# Reshaping an antibody against ThiS

The target is thiamine biosynthesis protein ThiS: MKITFNGQVMECNAQSLQAFISATDAKEPYAVALNGQFVPRSQCQSTILSEGDSIELLSPIQGG

The starting antibody Fv, with VH and VL each numbered sequentially, is: VH: EVQLVQSGAEVKKPGASVKVSCKASGYTSTDYIIHWVRQAPGQGLEWIGGIYVEYGIRIYRRKFQGRVTMTADTSTSTVYMELSSLRSEDTAVYYCARLYGRSFHYWGQGTLVTVSS VL: DVQVTQSPSSLSASVGDRVTITCRSSQSHSYFGFPHTLSWYLHKPGKAPQLLIYEASNRASGVPDRFSGSGSGTDFTLTISSLQPEDFATYYCMQYLNFIATFGQGTKVEIK

This is the structural model for those sequences.
């Protein structure tokens, strides 16, 4: 299926949001949004990806 | 101990496709990430895209979107990169590389693809 | 989109010289792991590229002590403290962020 990650189109066979995040090797802390909606970390494993989903991985604000 | 062995050199005409293989030896798992990088004559290294075999994640550089396809055959530990609608600018040495910890620790030997009329 | 610029594009040096190559990544609209994702590669014609430095400052296995990496944020440096005959090659930095690899344009180090 085709999805968008941080503005980049890619093909993905991962079925859950957690499986996708695991593949990113993202460094904590971060937040995840699916189609513009925040997804709590506890819900990522049960969140299923669909064709055309948009995933954003967000870092905390760097201190100034 | 990880070795990546690529298929041999190819000569193609404009408009054709090429499929380059990258066989991994020294491990038996499907949890590896293979990227493809090319170098045209007189040019630098250019990233083409990557495949995360375990999850079937495929990411292509925007300029190759629609012309490149990456696949895997886990029974033979082999990844393929197919580039279609070839032009003379696609003449390059194509490398596969295995990603660990966000760096390319292992590289294939390279495959020369020549596109000439 | 992340852009990665190396400086200089080429340089001439003698055996024993100290060589410094810089790599600058552009600011993207997202801040993911920048200090830990930059790596340096050596490439000679007819050979596969070779990893020298990963995570900005860690030498890969078998890489001589004369190679060192430093930097954070958007600015990174590869230093060769005493250039040897086998070090004449093209050097690339690469930033990896969330499945996307971006190479610098390369720095060719030539014999003076």
């Amino acid at each position: 299926m085709k999805i968008t990650f941080n503005g980049q189109v890619m093909e993905c066979n991962a079925q859950s949001l957690q499986a996708f995040i695991s593949a990113t090797d993202a460094k904590e802390p971060y937040a995840v949004a699916l189609n513009g909606q925040f997804v709590p970390r506890s819900q990522c494993q049960s969140t299923i990806l669909s064709e055309g989903d948009s995933i954003e991985l967000l870092s905390p604000i760097q201190g100034g | 101990e990880v070795q990546l062995v690529q298929s041999g050199a190819e000569v193609k005409k404009p408009g054709a496709s090429v499929k380059v293989s990258c066989k991994a030896s020294g491990y038996t798992s499907t949890d590896y990430i293979i990227h493809w990088v090319r170098q045209a004559p007189g040019q630098g290294l250019e990233w083409i895209g990557g495949i995360y075999v375990e999850y079937g994640i495929r990411i292509y550089r925007r300029k190759f979107q629609g012309r490149v396809t990456m696949t895997a055959d886990t029974s033979t530990s082999t990844v393929y990169m197919e580039l279609s609608s070839l032009r003379s600018e696609d003449t390059a040495v194509y490398y596969c590389a295995r990603l660990y910890g966000r760096s390319f620790h292992y590289w294939g030997q390279g495959t020369l693809v020549t596109v000439s009329s | 989109d992340v852009q990665v610029t190396q400086s200089p594009s080429s340089l001439s040096a003698s055996v024993g010289d100290r060589v410094t190559i810089t790599c600058r990544s552009s600011q993207s609209h997202s801040y993911f792991g920048f200090p830990h994702t930059l790596s340096w590669y050596l490439h000679k014609p007819g050979k596969a590229p070779q990893l020298l430095i990963y995570e900005a400052s860690n030498r890969a296995s078998g890489v001589p002590d004369r190679f060192s990496g430093s930097g954070s944020g958007t600015d990174f440096t590869l230093t060769i403290s005493s250039l040897q005959p086998e070090d004449f090659a093209t050097y690339y930095c690469m930033q990896y962020l969330n499945f996307i690899a971006t190479f610098g344009q390369g720095t060719k180090v030539e014999i003076k």

Every structure and every change in binding described here is a prediction, not a measurement.

## CDR-H2, CDR-L3 and their neighbors

Candidate 1 sets VH Y52K and R58N plus VL F32M and N98S against the starting design, and the advantage in predicted binding goes to the start. There, VH Y52 rests on target A23, VH R58 pairs backbones with target E11, VL F32 covers target N6, L58 and S59, and VL N98 touches target F5. The variant cannot be placed reliably, so its contacts offer no explanation.

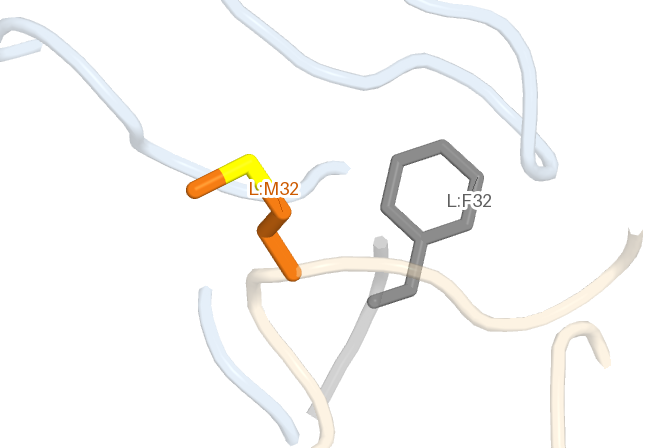
VL F32M, with the old binder overlaid on the new pose, the old side chain gray and the new one orange; target residues, blue in other close-ups, are too distant to draw. These views use one predicted model apiece and draw its polar contacts as dashes; the description keeps to bonds found in a majority of the models.

Under candidate 2's VH Y52K and VL I100T, predicted affinity moves upward. VH K52 still meets the target helix at A23, and VL T100 still meets target Q8. VL N98 gains packing and a hydrogen bond with target N6, while VH Y55 loses its backbone bond to target A14 and VL F99 leaves target A23. More polar side chains may suit these spots, though neither mutation is tested alone. Both enter the working design.

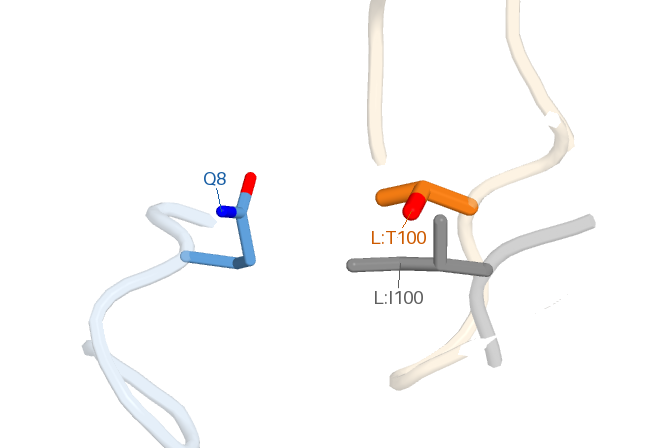
VL I100T beside target Q8.

After candidate 3's VH K52F and R102K, predicted binding is reduced. The phenylalanine only grazes target A23. VH R102 had packed against target D25 and formed a salt bridge with it, whereas the lysine hydrogen-bonds to the backbone of target T24. Elsewhere, VL F99 regains target A23, but VH Y55 slips off target A14 and VH R58 loses a salt bridge to target E11. Any of these losses could matter, and both mutations are dropped.

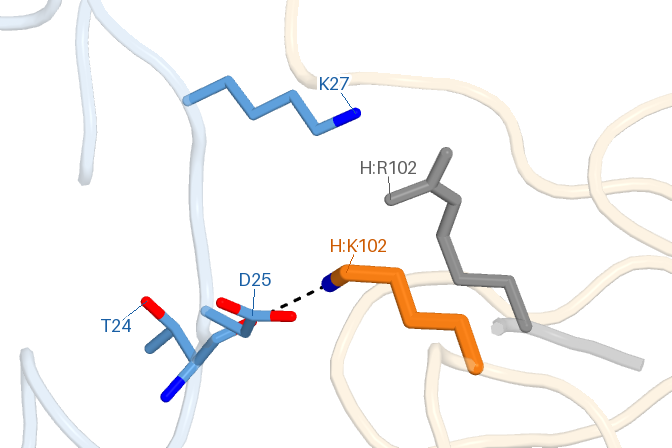
VH R102K with target T24, D25 and K27.

Adding VH K52I and VL N98D, as candidate 4 does, should make binding far weaker. In the working design, VH K52 leans on target A23, while VL N98 lies against target F5 and N6. No dependable complex emerges for the variant, so the cause stays open and the working design stands.

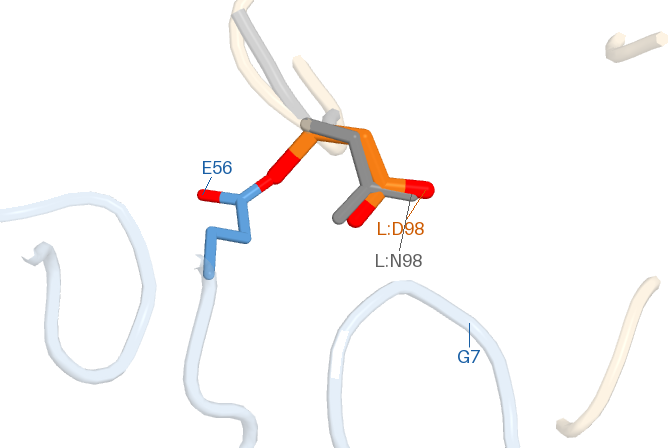
VL N98D with target G7 and E56, the old binder overlaid on the new pose.

Candidate 5, with VH K52V, Y55L, I57Y and R58Y, loses a great deal of predicted binding strength against the working design. It rewrites much of CDR-H2, where K52 touches target A23, Y55 covers target A14, A19 and A23, I57 sits against target C12 and F20, and R58 engages target E11. A bulky tyrosine may fit poorly where isoleucine lay, but with the new pose uncertain, that is only a guess. Nothing is kept.

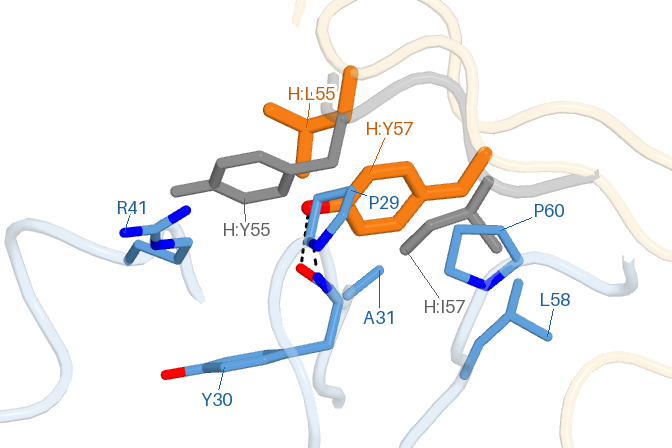
VH I57Y and Y55L with target P29, Y30, A31, R41, L58 and P60, the old binder overlaid on the new pose.

Candidate 6, VH R58L with VL N98D, honestly looks like a wash in predicted binding. The leucine gives up the salt bridge to target E11 but retains the packing and backbone hydrogen bond. The aspartate reproduces asparagine's contacts with target F5 and N6. Unless the mutations offset each other, the salt bridge seems dispensable. The working design stays unchanged.

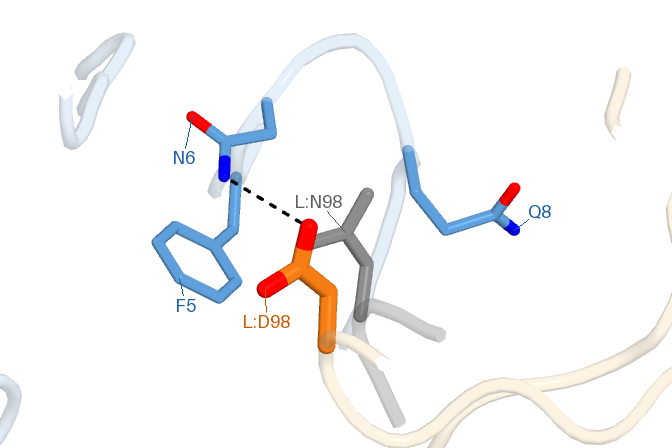
VL N98D with target F5, N6 and Q8.

## CDR-L1 and the backbone pairing at target E11

Candidate 7 sets VH R58I plus VL S30E, P35V and L97Y against the working design, and the predicted advantage goes to the variant. VH I58 keeps just the backbone bond to target E11, and the mutated VL positions make no lasting target contact before or after.

Their neighbors do change. VL G33 pairs backbones with target K27, and VL F34 gains target A26 and L57, while VL N98 lets go of target N6 and VL F99 of target F20. Removing a proline may let CDR-L1 settle differently, although no mutation can claim the credit alone. All four carry forward.

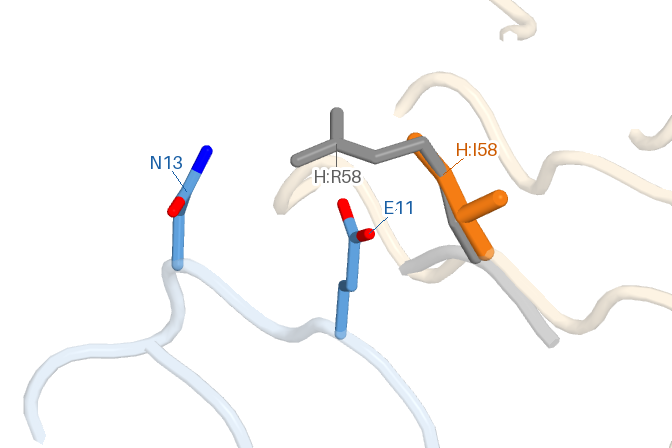
VH R58I with target E11 and N13.

Under candidate 8's VL Y31L and N98D, computed affinity moves sharply downward. VL Y31 had rested on target N6, while leucine only brushes target I61. VL D98 stays against target F5 but trades a hydrogen bond with that residue's backbone for one with target N6. The backbone bond between VL G33 and target K27 also disappears. Since N98D was tolerated in candidate 6, a disturbed CDR-L1 is a plausible cause. Neither mutation stays.

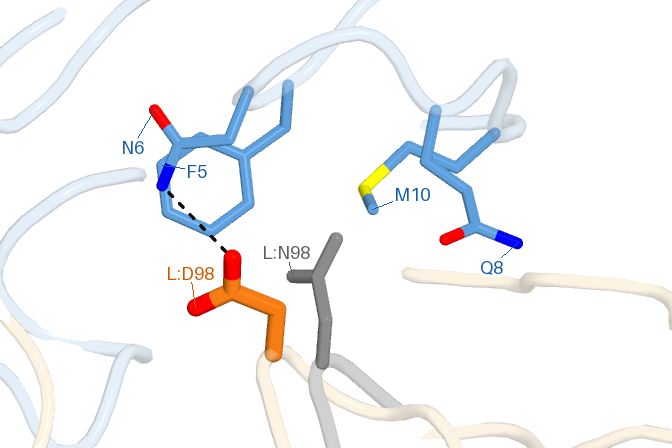
VL N98D with target F5, N6, Q8 and M10.

After candidate 9's VH I58R and VL F34H, modelled binding is reduced. Arginine recovers its packing and salt bridge with target E11. Meanwhile, VL F34's spread across target F5, D25, A26 and L57 gives way to a histidine that touches and hydrogen-bonds to target N6. The new polar contacts apparently do not repay what the pair costs, and both mutations are dropped.

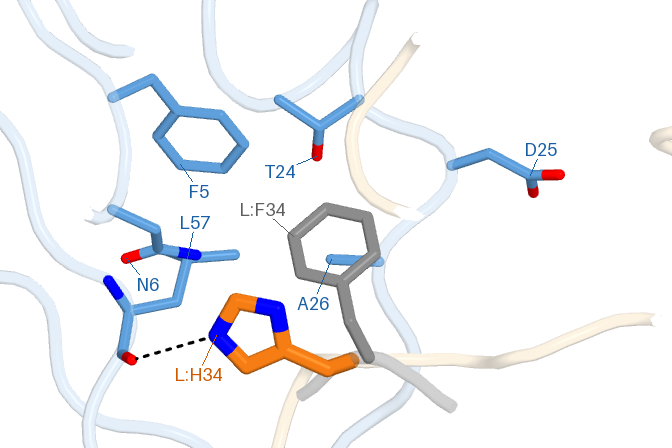
VL F34H with target F5, N6, T24, D25, A26 and L57.

Adding candidate 10's VH Y55N and VL Y31H, F32Y and N98I should make binding much weaker. Each replaces a contact residue: VH Y55 at target A14, A19 and A23, VL Y31 at target N6, VL N98 at target F5, and VL F32 across target P29, Y30 and L58 through P60. Disturbing so much packing at once may be too costly, but there is no trustworthy pose to confirm it. The working design stands.

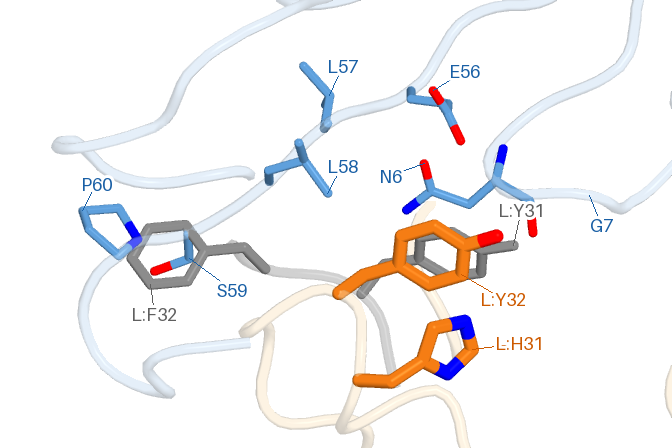
VL F32Y and Y31H with target N6, G7 and E56 through P60.

Candidate 11, with VH K52Y and I58R plus VL Y97L and T100I, loses considerable predicted binding strength. All four restore starting residues, and locally they look harmless. VH Y52 adds a hydrogen bond to the backbone of target A23, VH R58 keeps the bond to target E11, VL I100 sits more fully on target Q8, and VL L97 stays out of contact. VL F99 also regains target A23.

However, VL G33 loses its bond to target K27, and VL F34 leaves target D25. This suggests that CDR-L1's placement depends on residues outside the loop. The reversions are discarded.

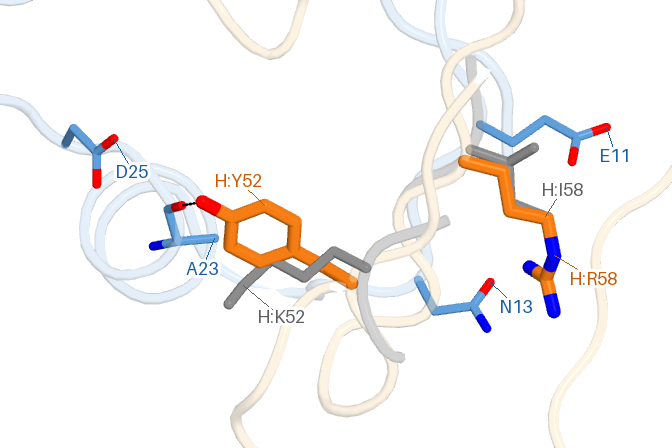
VH I58R and K52Y with target E11, N13, A23 and D25.

Candidate 12, VL Y31G with VL F34V, honestly looks like an improvement in predicted binding. Glycine gives up the contact with target N6, and valine keeps target F5 while releasing D25, A26 and L57. These thinner contacts do not explain the gain. Smaller residues might ease crowding in the loop, and at least in this combination neither aromatic ring is needed. Both mutations join the working design.

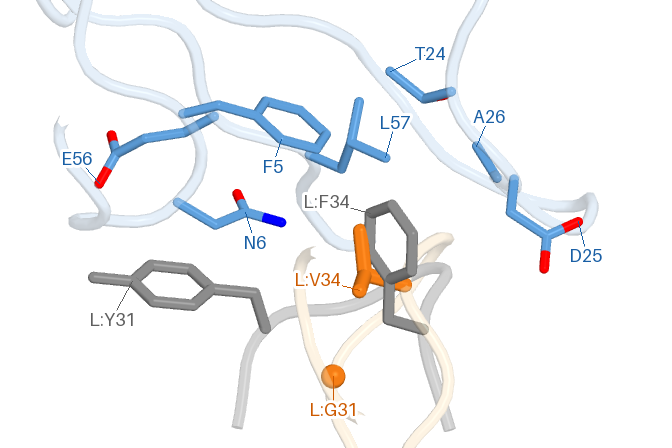
VL F34V and Y31G with target F5, N6, T24 through A26, E56 and L57.

Candidate 13 sets VH I57V and I58Y against the working design, which keeps a large advantage in predicted binding. Valine shortens the side chain that lay against target C12 and F20, and tyrosine adds bulk beside target E11. As in candidate 5, which also changes VH 57 and puts tyrosine at VH 58, no reliable pose results. Either mutation could be responsible, and neither is kept.

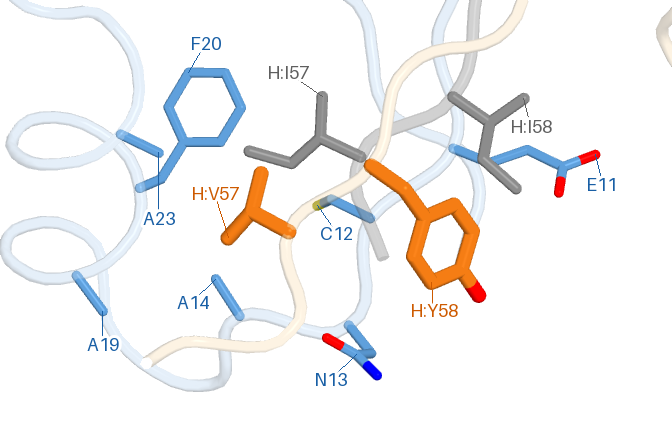
VH I57V and I58Y with target E11 through A14, A19, F20 and A23.

## Around target D25 and K27

Under candidate 14's VH Y32L, G101D and R102H plus VL N58T, predicted affinity moves upward. VH R102 had made a salt bridge with target D25 and a hydrogen bond to its backbone, while histidine hardly reaches it. The other three positions have no persistent target contact before or after, so the contacts leave the gain unexplained. A less positive CDR-H3 may sit more comfortably near target K27. All four carry forward.

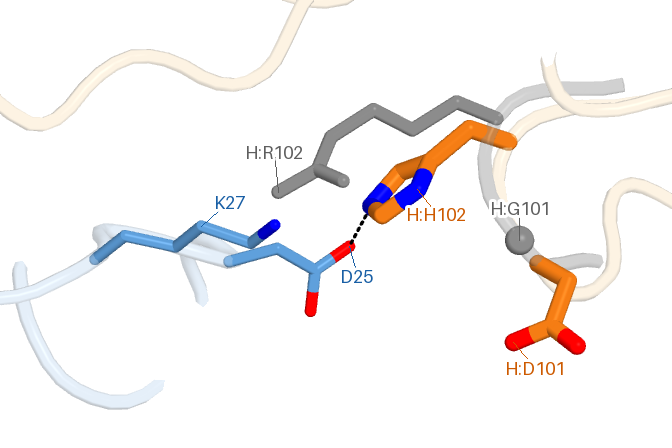
VH R102H and G101D with target D25 and K27.

After candidate 15's VH I58R and H102R plus VL V35G and H36G, expected binding is reduced. VH R58 restores the salt bridge to target E11, but VH R102 now puts its positive charge near target K27. VL G35 loses the packing that valine has come to make on that same lysine, and VL 36 remains out of contact. Repulsion, lost packing and a floppier loop could all contribute. None of the mutations stays.

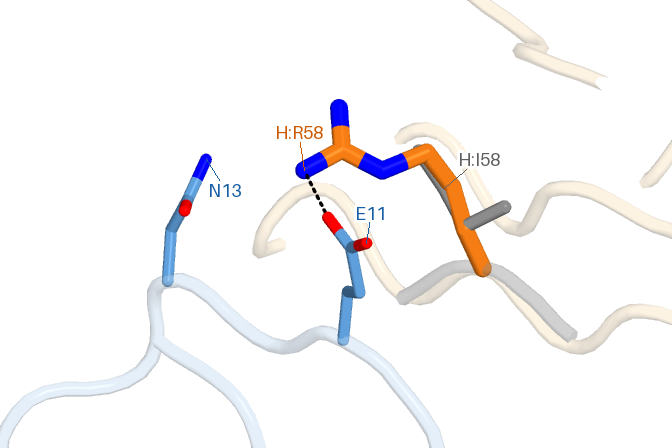
VH I58R with target E11 and N13.

## The whole interface

The best design is candidate 14, which has a confidently modelled interface and is predicted to bind far better than the start: VH: EVQLVQSGAEVKKPGASVKVSCKASGYTSTDLIIHWVRQAPGQGLEWIGGIKVEYGIIIYRRKFQGRVTMTADTSTSTVYMELSSLRSEDTAVYYCARLYDHSFHYWGQGTLVTVSS VL: DVQVTQSPSSLSASVGDRVTITCRSSQSHEGFGVVHTLSWYLHKPGKAPQLLIYEASTRASGVPDRFSGSGSGTDFTLTISSLQPEDFATYYCMQYYNFTATFGQGTKVEIK

It carries VH Y32L, Y52K, R58I, G101D and R102H, together with VL S30E, Y31G, F34V, P35V, N58T, L97Y and I100T.

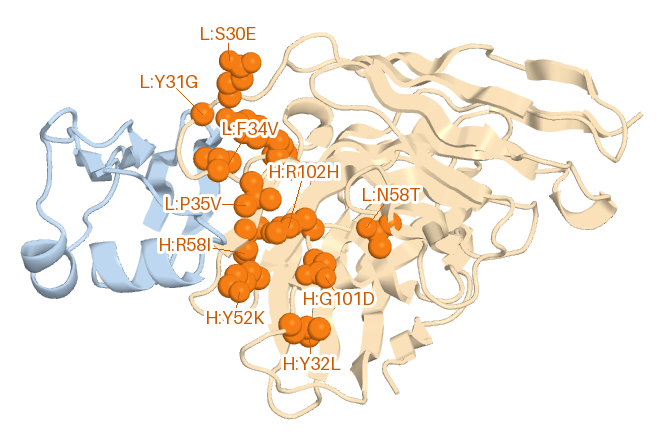
The final complex, with the target pale blue, the binder pale orange and side chains that differ from the start as orange spheres.

Against ThiS, the predictions favor backbone pairing supported by hydrophobic packing. In CDR-H2, that means an aromatic Y55 over target A14, A19 and A23, with its backbone bonded to target N13. It also means branched aliphatic residues: VH I57 on target C12 and F20, VH I58 along target E11, and VH I59 on target Q8 and M10. Lysine is the favored choice at VH 52, beside target A23.

In VL, the predictions favor aromatic rings at F99, against target F5, M10 and T24, and at F32, against target L58 through P60. Small polar residues suit VL 98 and 100, beside target F5 and Q8. CDR-L1 does best with glycine at 31, valines at 34 and 35, and G33 bonded to the backbone of target K27.

They disfavor rewriting VH 55 and 57, placing tyrosine at VH 58, and combinations that pull CDR-L1 off target K27. Salt bridges to target E11 and D25 appear optional, since the best design has neither. Because every candidate changes several residues, these preferences are best read as applying to combinations.